User: The target is an anti-sigma factor antagonist from Micromonosporaceae, possibly just one domain: MTLTTAVREWQLEVTATARPEGIRLRGEADIFTLPTLEIALEMLVGRANDATVDLRELTFIDVIGLRALARAAIHLRSRGRCLRLSGASRQIRRVLGLLGWAELFEFPC

The starting binder is a 93-residue minibinder: SNRMKFYPAGDDDVARSFIRALLIYYGIADDSVDRSNPRFQALDDIFFDAADNPGVFTATADQYGFDVSPIERDGEAGFDIIVRDLEEEAANN

Computed backbone of the complex, before any changes:
């Protein structure tokens, strides 16, 4: 009835972080996990602080996931805040550049 | 159905912010609802008391279309949330 155990490997785990304030993403960010990602990002936007999304444990992200991040960055920017992407791989930074979205984010260290 | 795992890192305000976002995303609450709303309060209380009352926790979350189970990873307490598609459940009768 419920797809509980069969889809665990396709899940996105979200862990809140405090220093810096934000979230850490673990797993895969795609159309199947988009609700999880969007809810987590809405939480960050609603708190209206500068926020960091830690991508070090993210094993996959597609354009749909990147667009969700970009929208959250735009929303935070409209409140005078920024979204930082920690641990963004060279490939992620390249794709964001090709899409014209890299300037929406800060890339610490 | 959608599945999510959320670990609030022991921060009650973070957990409540996530619950609010969840309720808004699935249309159970709107942007104007605040923490005094009884629907929000009921789910908020469930998320904090889940470890002590797992059977009540599951049944109460079920009335909103969520299967919620307490989980732990590396010493961090969290929630495993599965959102049921009520139309699919009706079709499976």
């Amino acid at each position: 009835m419920t797809l509980t155990t069969a889809v665990r490997e396709w899940q996105l785990e979200v862990t809140a972080t405090a220093r810096p304030e934000g979230i850490r993403l673990r797993g895969e960010a795609d159309i199947f996990t988009l609700p999880t990602l969007e809810i987590a990002l809405e939480m960050l936007v609603g708190r209206a602080n500068d926020a960091t999304v830690d991508l070090r444990e993210l094993t996959f992200i597609d354009v749909i996931g990147l667009r969700a991040l970009a929208r959250a960055a735009i929303h935070l920017r409209s409140r005078g805040r920024c979204l930082r992407l920690s641990g963004a791989s060279r490939q992620i930074r390249r794709v964001l550049g090709l899409l014209g979205w890299a300037e929406l984010f800060e890339f610490p260290c | 159905s959608n599945r999510m795992k959320f670990y609030p890192a022991g921060d009650d305000d973070v957990a409540r912010s996530f619950i609010r976002a969840l309720l808004i995303y699935y249309g159970i609450a709107d942007d104007s609802v605040d923490r005094s709303n009884p629907r929000f309060q009921a789910l908020d209380d469930i998320f904090f008391d889940a470890a002590d009352n797992p059977g009540v926790f599951t049944a109460t979350a079920d009335q909103y279309g969520f299967d919620v189970s307490p989980i732990e990873r590396d010493g961090e307490a969290g929630f495993d949330i599965i959102v049921r598609d009520l139309e699919e459940e009706a079709a499976n009768n």

Where do they meet?

Advisor: The binder's first strand pairs with the target strand running from E13 to A16. Its first helix lies against a target helix, where hydrophobic I39 and M43 are flanked by polar E38, E42 and R47. All structures here, and the effects of every swap, are computed predictions rather than measurements.

User: What happens with K5->Q, F6->K and S17->Q in the binder?

Advisor: Predicted affinity decreases sharply, and the mutant has no reliable pose. On the first strand, K5 forms a salt bridge with target E13, and F6 rests against target V14 and M43. In the helix, S17 hydrogen-bonds to target R47. Losing a charge pair while putting lysine into a greasy patch could explain the drop, but the three effects cannot be separated.

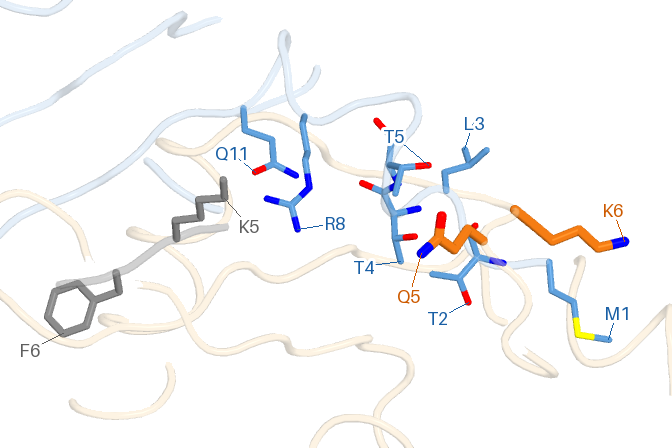
K5->Q and F6->K overlaid on the starting pose near target T5, R8 and Q11, with old side chains gray, new ones orange and target residues blue. Here and below, any dashes link polar atoms that lie close in one sampled model; a bond that most other predictions lack is treated as absent in the text.

User: What about S1->K, R3->E and F18->I?

Advisor: These are predicted to impair binding severely, leaving the binder's placement uncertain. S1 has no lasting target contact, and R3 bonds to target T36 through its backbone. F18, in the helix, covers target I39 and M43, which the smaller isoleucine may struggle to do.

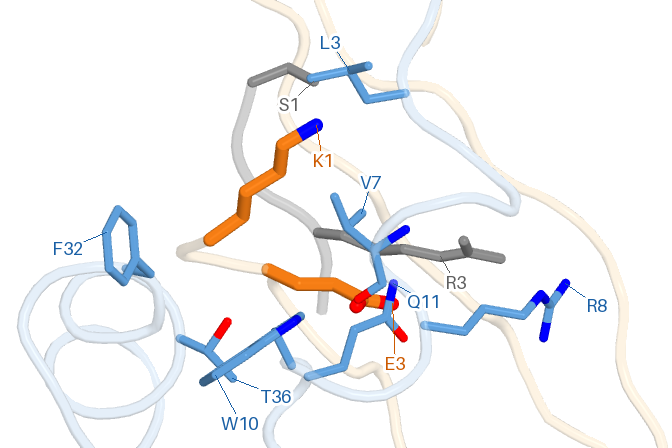
R3->E and S1->K overlaid on the starting pose, with target W10, F32 and T36.

User: And S1->K with Y7->H and S17->L?

Advisor: Predicted affinity falls steeply, with no dependable pose. Y7 lies across target E13 and T15 while its backbone pairs with V14 and A16. Histidine could keep that pairing but offers a smaller ring, and leucine cannot reproduce the S17 side-chain bond to target R47.

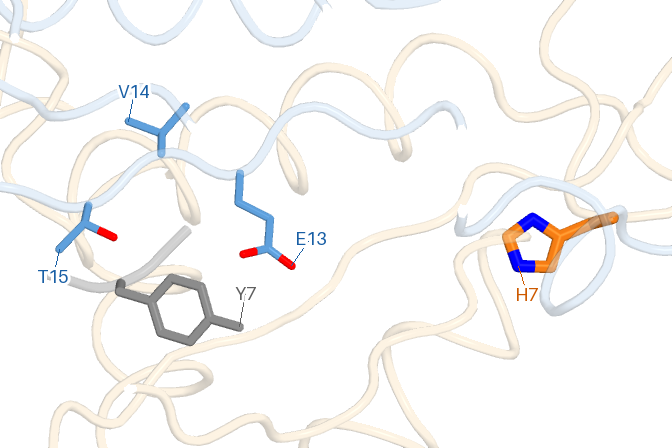
Y7->H overlaid on the starting pose, with target E13, V14 and T15.

User: How do P8->D and S17->M fare?

Advisor: The model predicts much weaker binding and cannot place the mutant. P8, in the loop after the first strand, only grazes target A16, though its rigidity may shape that loop. Methionine removes the S17 hydroxyl and adds bulk beside target M43 and R47.

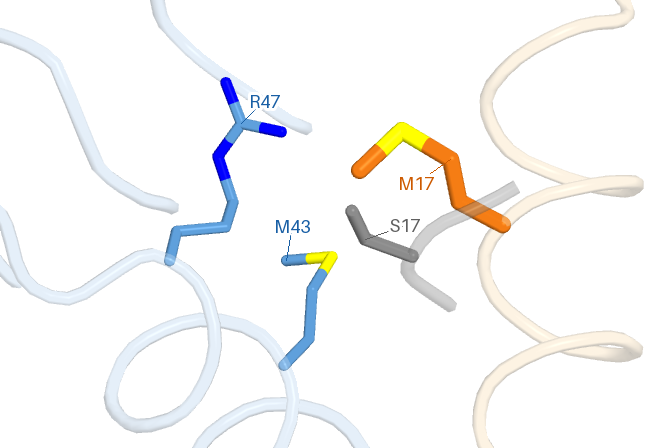
S17->M overlaid on the starting pose, with target M43 and R47.

User: What do N2->D, Y7->F and I82->A do?

Advisor: They bring a large decrease in predicted affinity, and no trustworthy pose emerges. Neither N2 nor I82 steadily touches the target, and phenylalanine retains the ring that meets target E13 and T15. The contacts offer little explanation, although trimming I82 on the fourth strand might loosen the binder's fold.

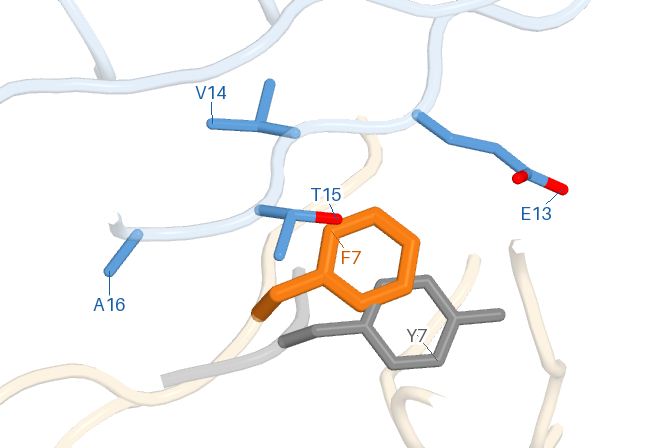
Y7->F overlaid on the starting pose, with target E13 through A16.

User: Suppose the swaps are S1->T, K5->G and F18->Y?

Advisor: Binding is predicted to suffer badly, with the complex unresolved. Glycine removes the K5 salt bridge to target E13 and tends to destabilize strands. Tyrosine brings a hydroxyl toward target I39 and M43, where it may lack a partner.

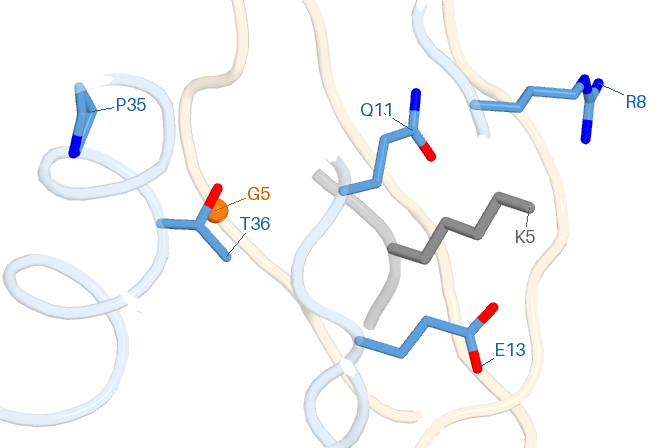
K5->G overlaid on the starting pose, with target R8, Q11 and E13.

User: What about Y25->H and Y64->F?

Advisor: Predicted affinity increases greatly, and this mutant becomes the working design. In the first helix, Y25 lies against target P35, E38 and I39 and hydrogen-bonds to E38. H25 keeps the packing on E38 and I39 but loses the rest. Neighboring Y26 now reaches target I39, while R3 loses its backbone bond to target T36.

The smaller ring may let the helix settle closer to I39. However, F64 on the third strand could contribute through the fold despite making no steady target contact.

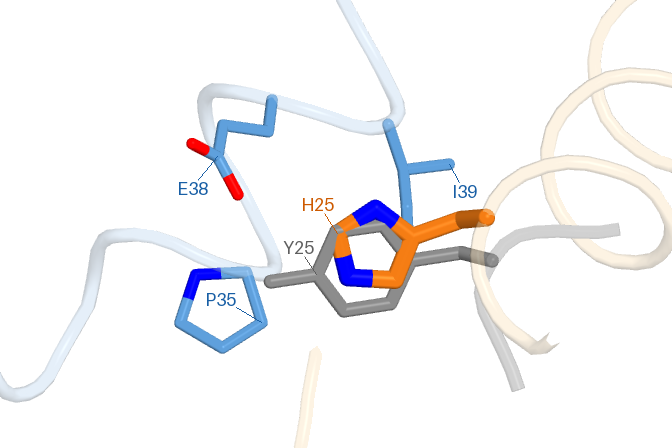
Y25->H with target P35, E38 and I39.

User: And F6->Y with L22->M?

Advisor: Against the new working design, predicted affinity drops heavily and the pose becomes unreliable. F6 sits on target V14 and M43, and helix residue L22 on target I39. An added hydroxyl and a more flexible chain look modest, so this hydrophobic patch may demand a close fit.

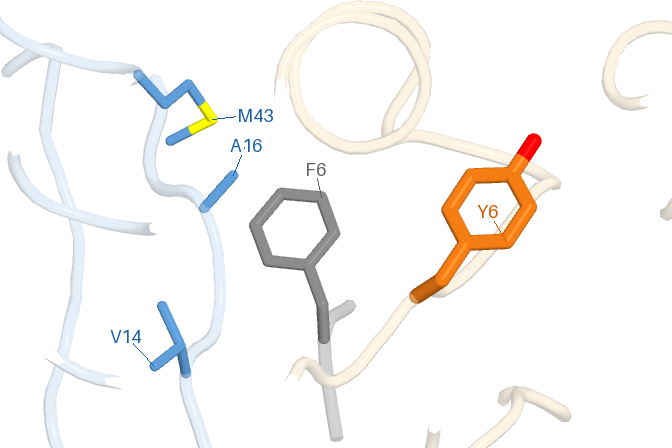
F6->Y overlaid on the working design's pose, with target V14, A16 and M43.

User: How about K5->Y, F6->H and I24->M?

Advisor: The combination is predicted to impair binding greatly, and no convincing complex forms. Tyrosine cannot replace the K5 salt bridge to target E13, and histidine makes position 6 more polar against target V14 and M43. The helix's I24 touches target E42, but methionine's effect there is unknown.

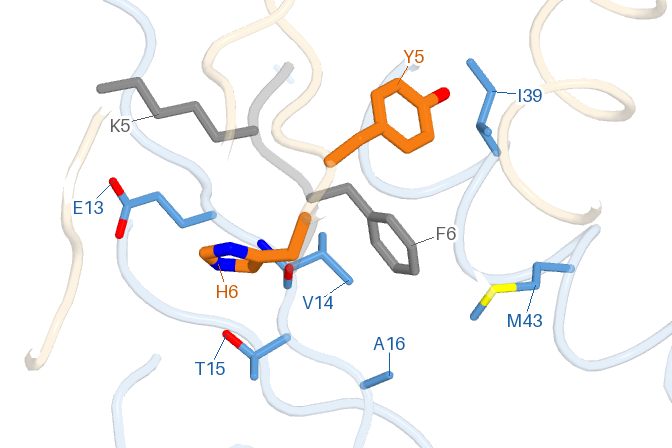
K5->Y and F6->H overlaid on the working design's pose, with target E13, V14 and M43.

User: What follows from L22->Y and I24->Y?

Advisor: A large loss of predicted affinity follows, with no settled pose. L22 meets target I39 and I24 meets target E42. Two bulky rings may crowd the helix against the target or against the binder's own core.

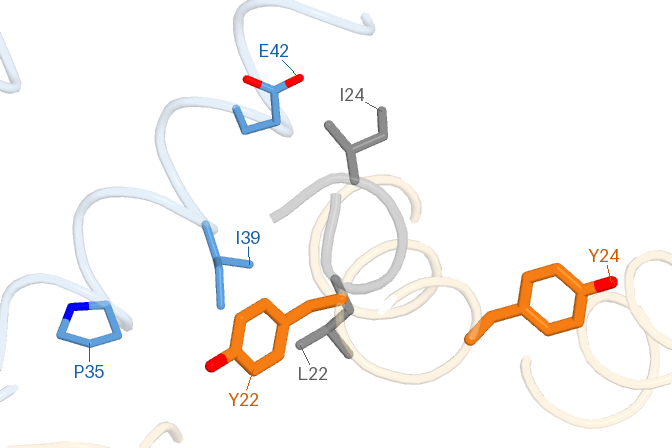
L22->Y and I24->Y overlaid on the working design's pose, with target P35, I39 and E42.

User: And R3->A with E76->R?

Advisor: Predicted affinity decreases markedly. In the working design R3 leans on target W10, whereas A3 merely brushes T36. Position 76, on the fourth strand, has no steady target contact either way. The binder also loses the K5 salt bridge to E13, the N2 contact with P35 and the A9 contact with A16, suggesting that its whole first strand sits less snugly.

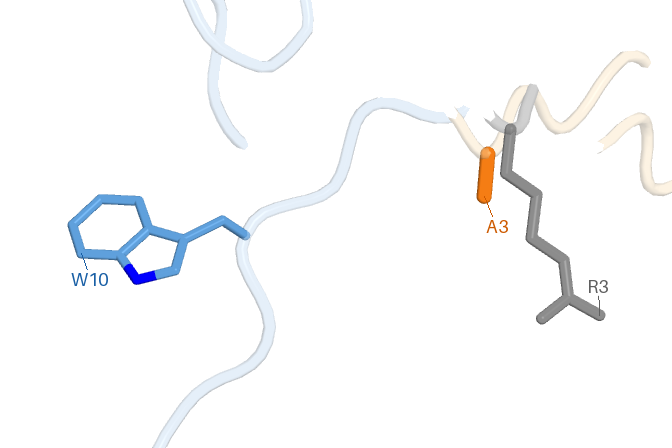
R3->A with target W10.

User: What about F18->L and H25->V?

Advisor: This mutant is predicted to bind far more weakly, and its placement is uncertain. F18 covers target I39 and M43, and H25 covers E38 and I39. Both rings give way to smaller side chains, possibly exposing I39, and valine also suits helices poorly.

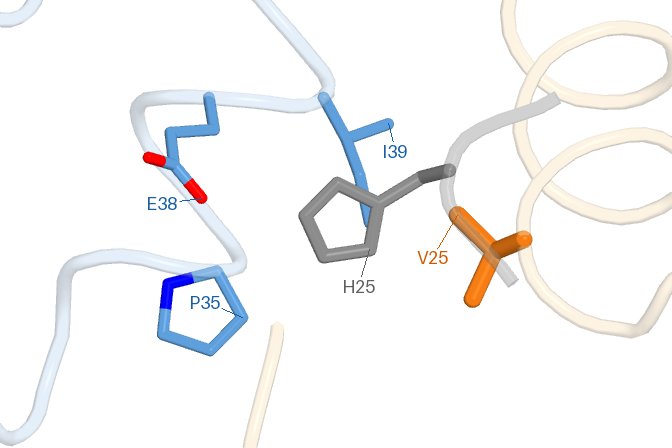
H25->V overlaid on the working design's pose, with target P35, E38 and I39.

User: How do S17->G, F18->I and E76->K compare?

Advisor: Predicted affinity is much lower, without a credible pose. Glycine removes the S17 hydroxyl beside target R47 and may weaken the helix, while isoleucine takes away the ring over target I39 and M43. E76 has no steady target contact to lose.

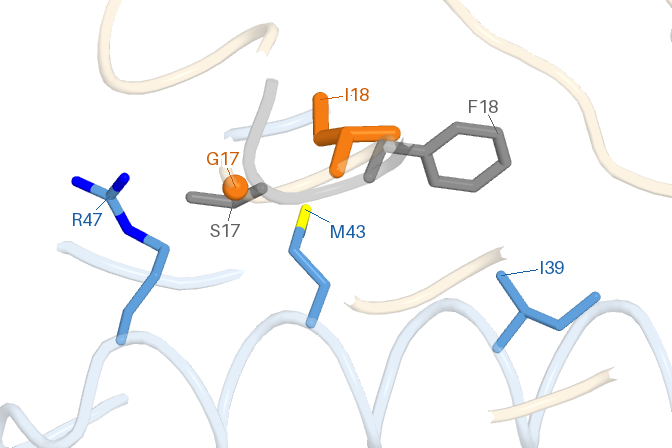
F18->I and S17->G overlaid on the working design's pose, with target I39, M43 and R47.

User: What happens with N2->H, A9->G and D31->E?

Advisor: They are predicted to improve binding, and all three enter the working design. At the start of the first strand, N2 touches only target P35, whereas H2 also reaches T33 and hydrogen-bonds to T36. In the loops, G9 gives up most of A9's contact with target A16, and position 31 stays without a steady partner. A ring that both packs and hydrogen-bonds is a plausible source of the gain, though no mutant isolates it.

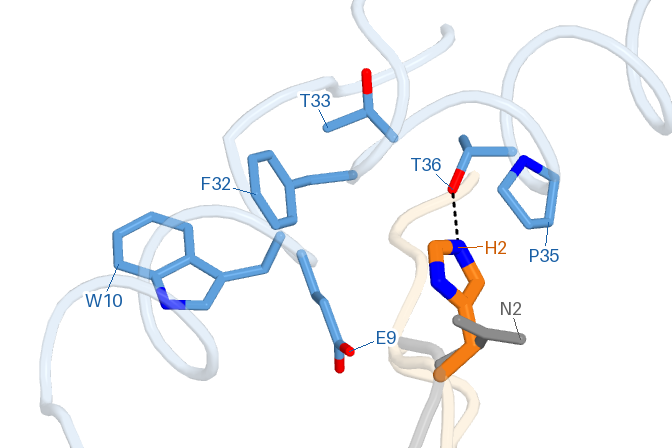
N2->H with target T33, P35 and T36.

User: And P8->I, F18->R and A21->V?

Advisor: Predicted affinity decreases drastically, and the model finds no reliable arrangement. P8 only skims target A16, but arginine at 18 would put a charge against target I39 and M43. A21 nestles among target I39, E42 and M43, where valine may be too large.

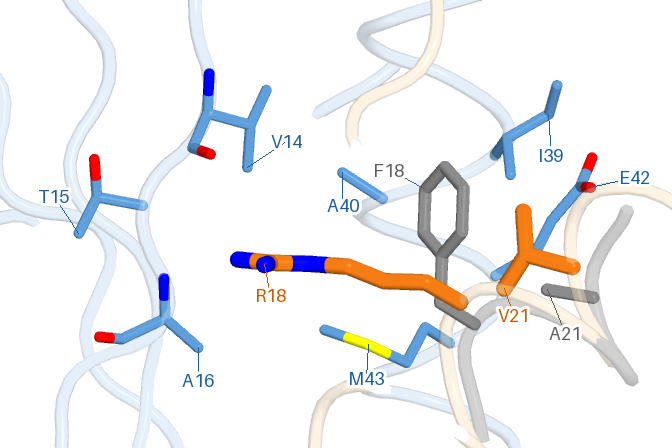
A21->V and F18->R overlaid on the working design's pose, with target I39, E42 and M43.

User: What about N37->D, R39->D and G65->E?

Advisor: Predicted affinity increases, so these are carried forward. They lie in a binder loop, the second helix and the third strand, with no steady target contact before or after. Elsewhere, H25 trades its packing and hydrogen bond with target E42 for contact with P35, I24 regains contact with E42, and binder E31 approaches the like-charged E42. These shifts do not clearly explain the gain, which may come indirectly from the fold or the added negative charge.

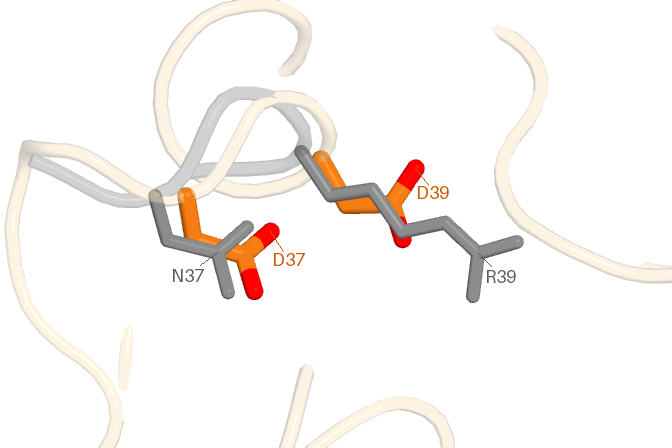
N37->D and R39->D, with no target residue close enough to be drawn.

User: Which design is best overall?

Advisor: The last working design, which is predicted to bind far better than the start. It carries N2->H, A9->G, Y25->H, D31->E, N37->D, R39->D, Y64->F and G65->E.

Its sequence is: SHRMKFYPGGDDDVARSFIRALLIHYGIADESVDRSDPDFQALDDIFFDAADNPGVFTATADQFEFDVSPIERDGEAGFDIIVRDLEEEAANN

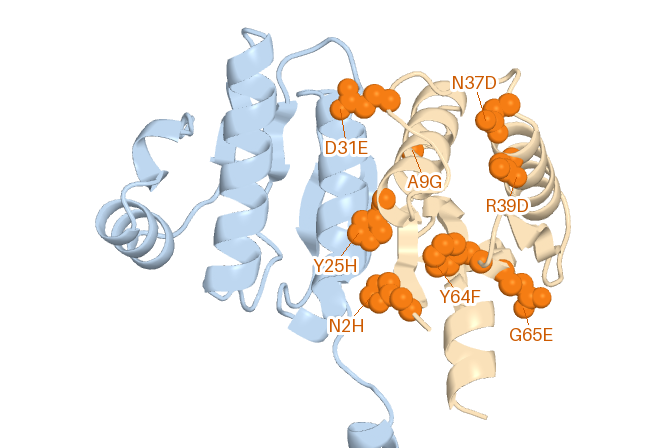
The final complex, with the target pale blue, the binder pale orange and side chains that differ from the start as orange spheres.

User: What does this target want from a binder?

Advisor: The predictions favor a strand paired with target V14 and A16, next to a helix covering target I39 and M43. Binder M4, F6, F18, A21, L22 and Y26 form the hydrophobic center, with phenylalanine apparently preferred at 6 and 18, a small side chain at 21 and leucine at 22.

Around the edge, the favored design has K5 and R73 forming salt bridges with target E13, Y7 over E13 and T15, and a small polar S17 bonding to R47. H2 meets target P35 and T36, H25 meets P35, E38 and I39, and E31 pairs with target R79.

The predictions disfavor charge or added polarity in the center, extra bulk at 21, 22 or 24, and replacing R3, K5, Y7 or S17. Every mutant combines several swaps, so these preferences for individual positions remain inferences.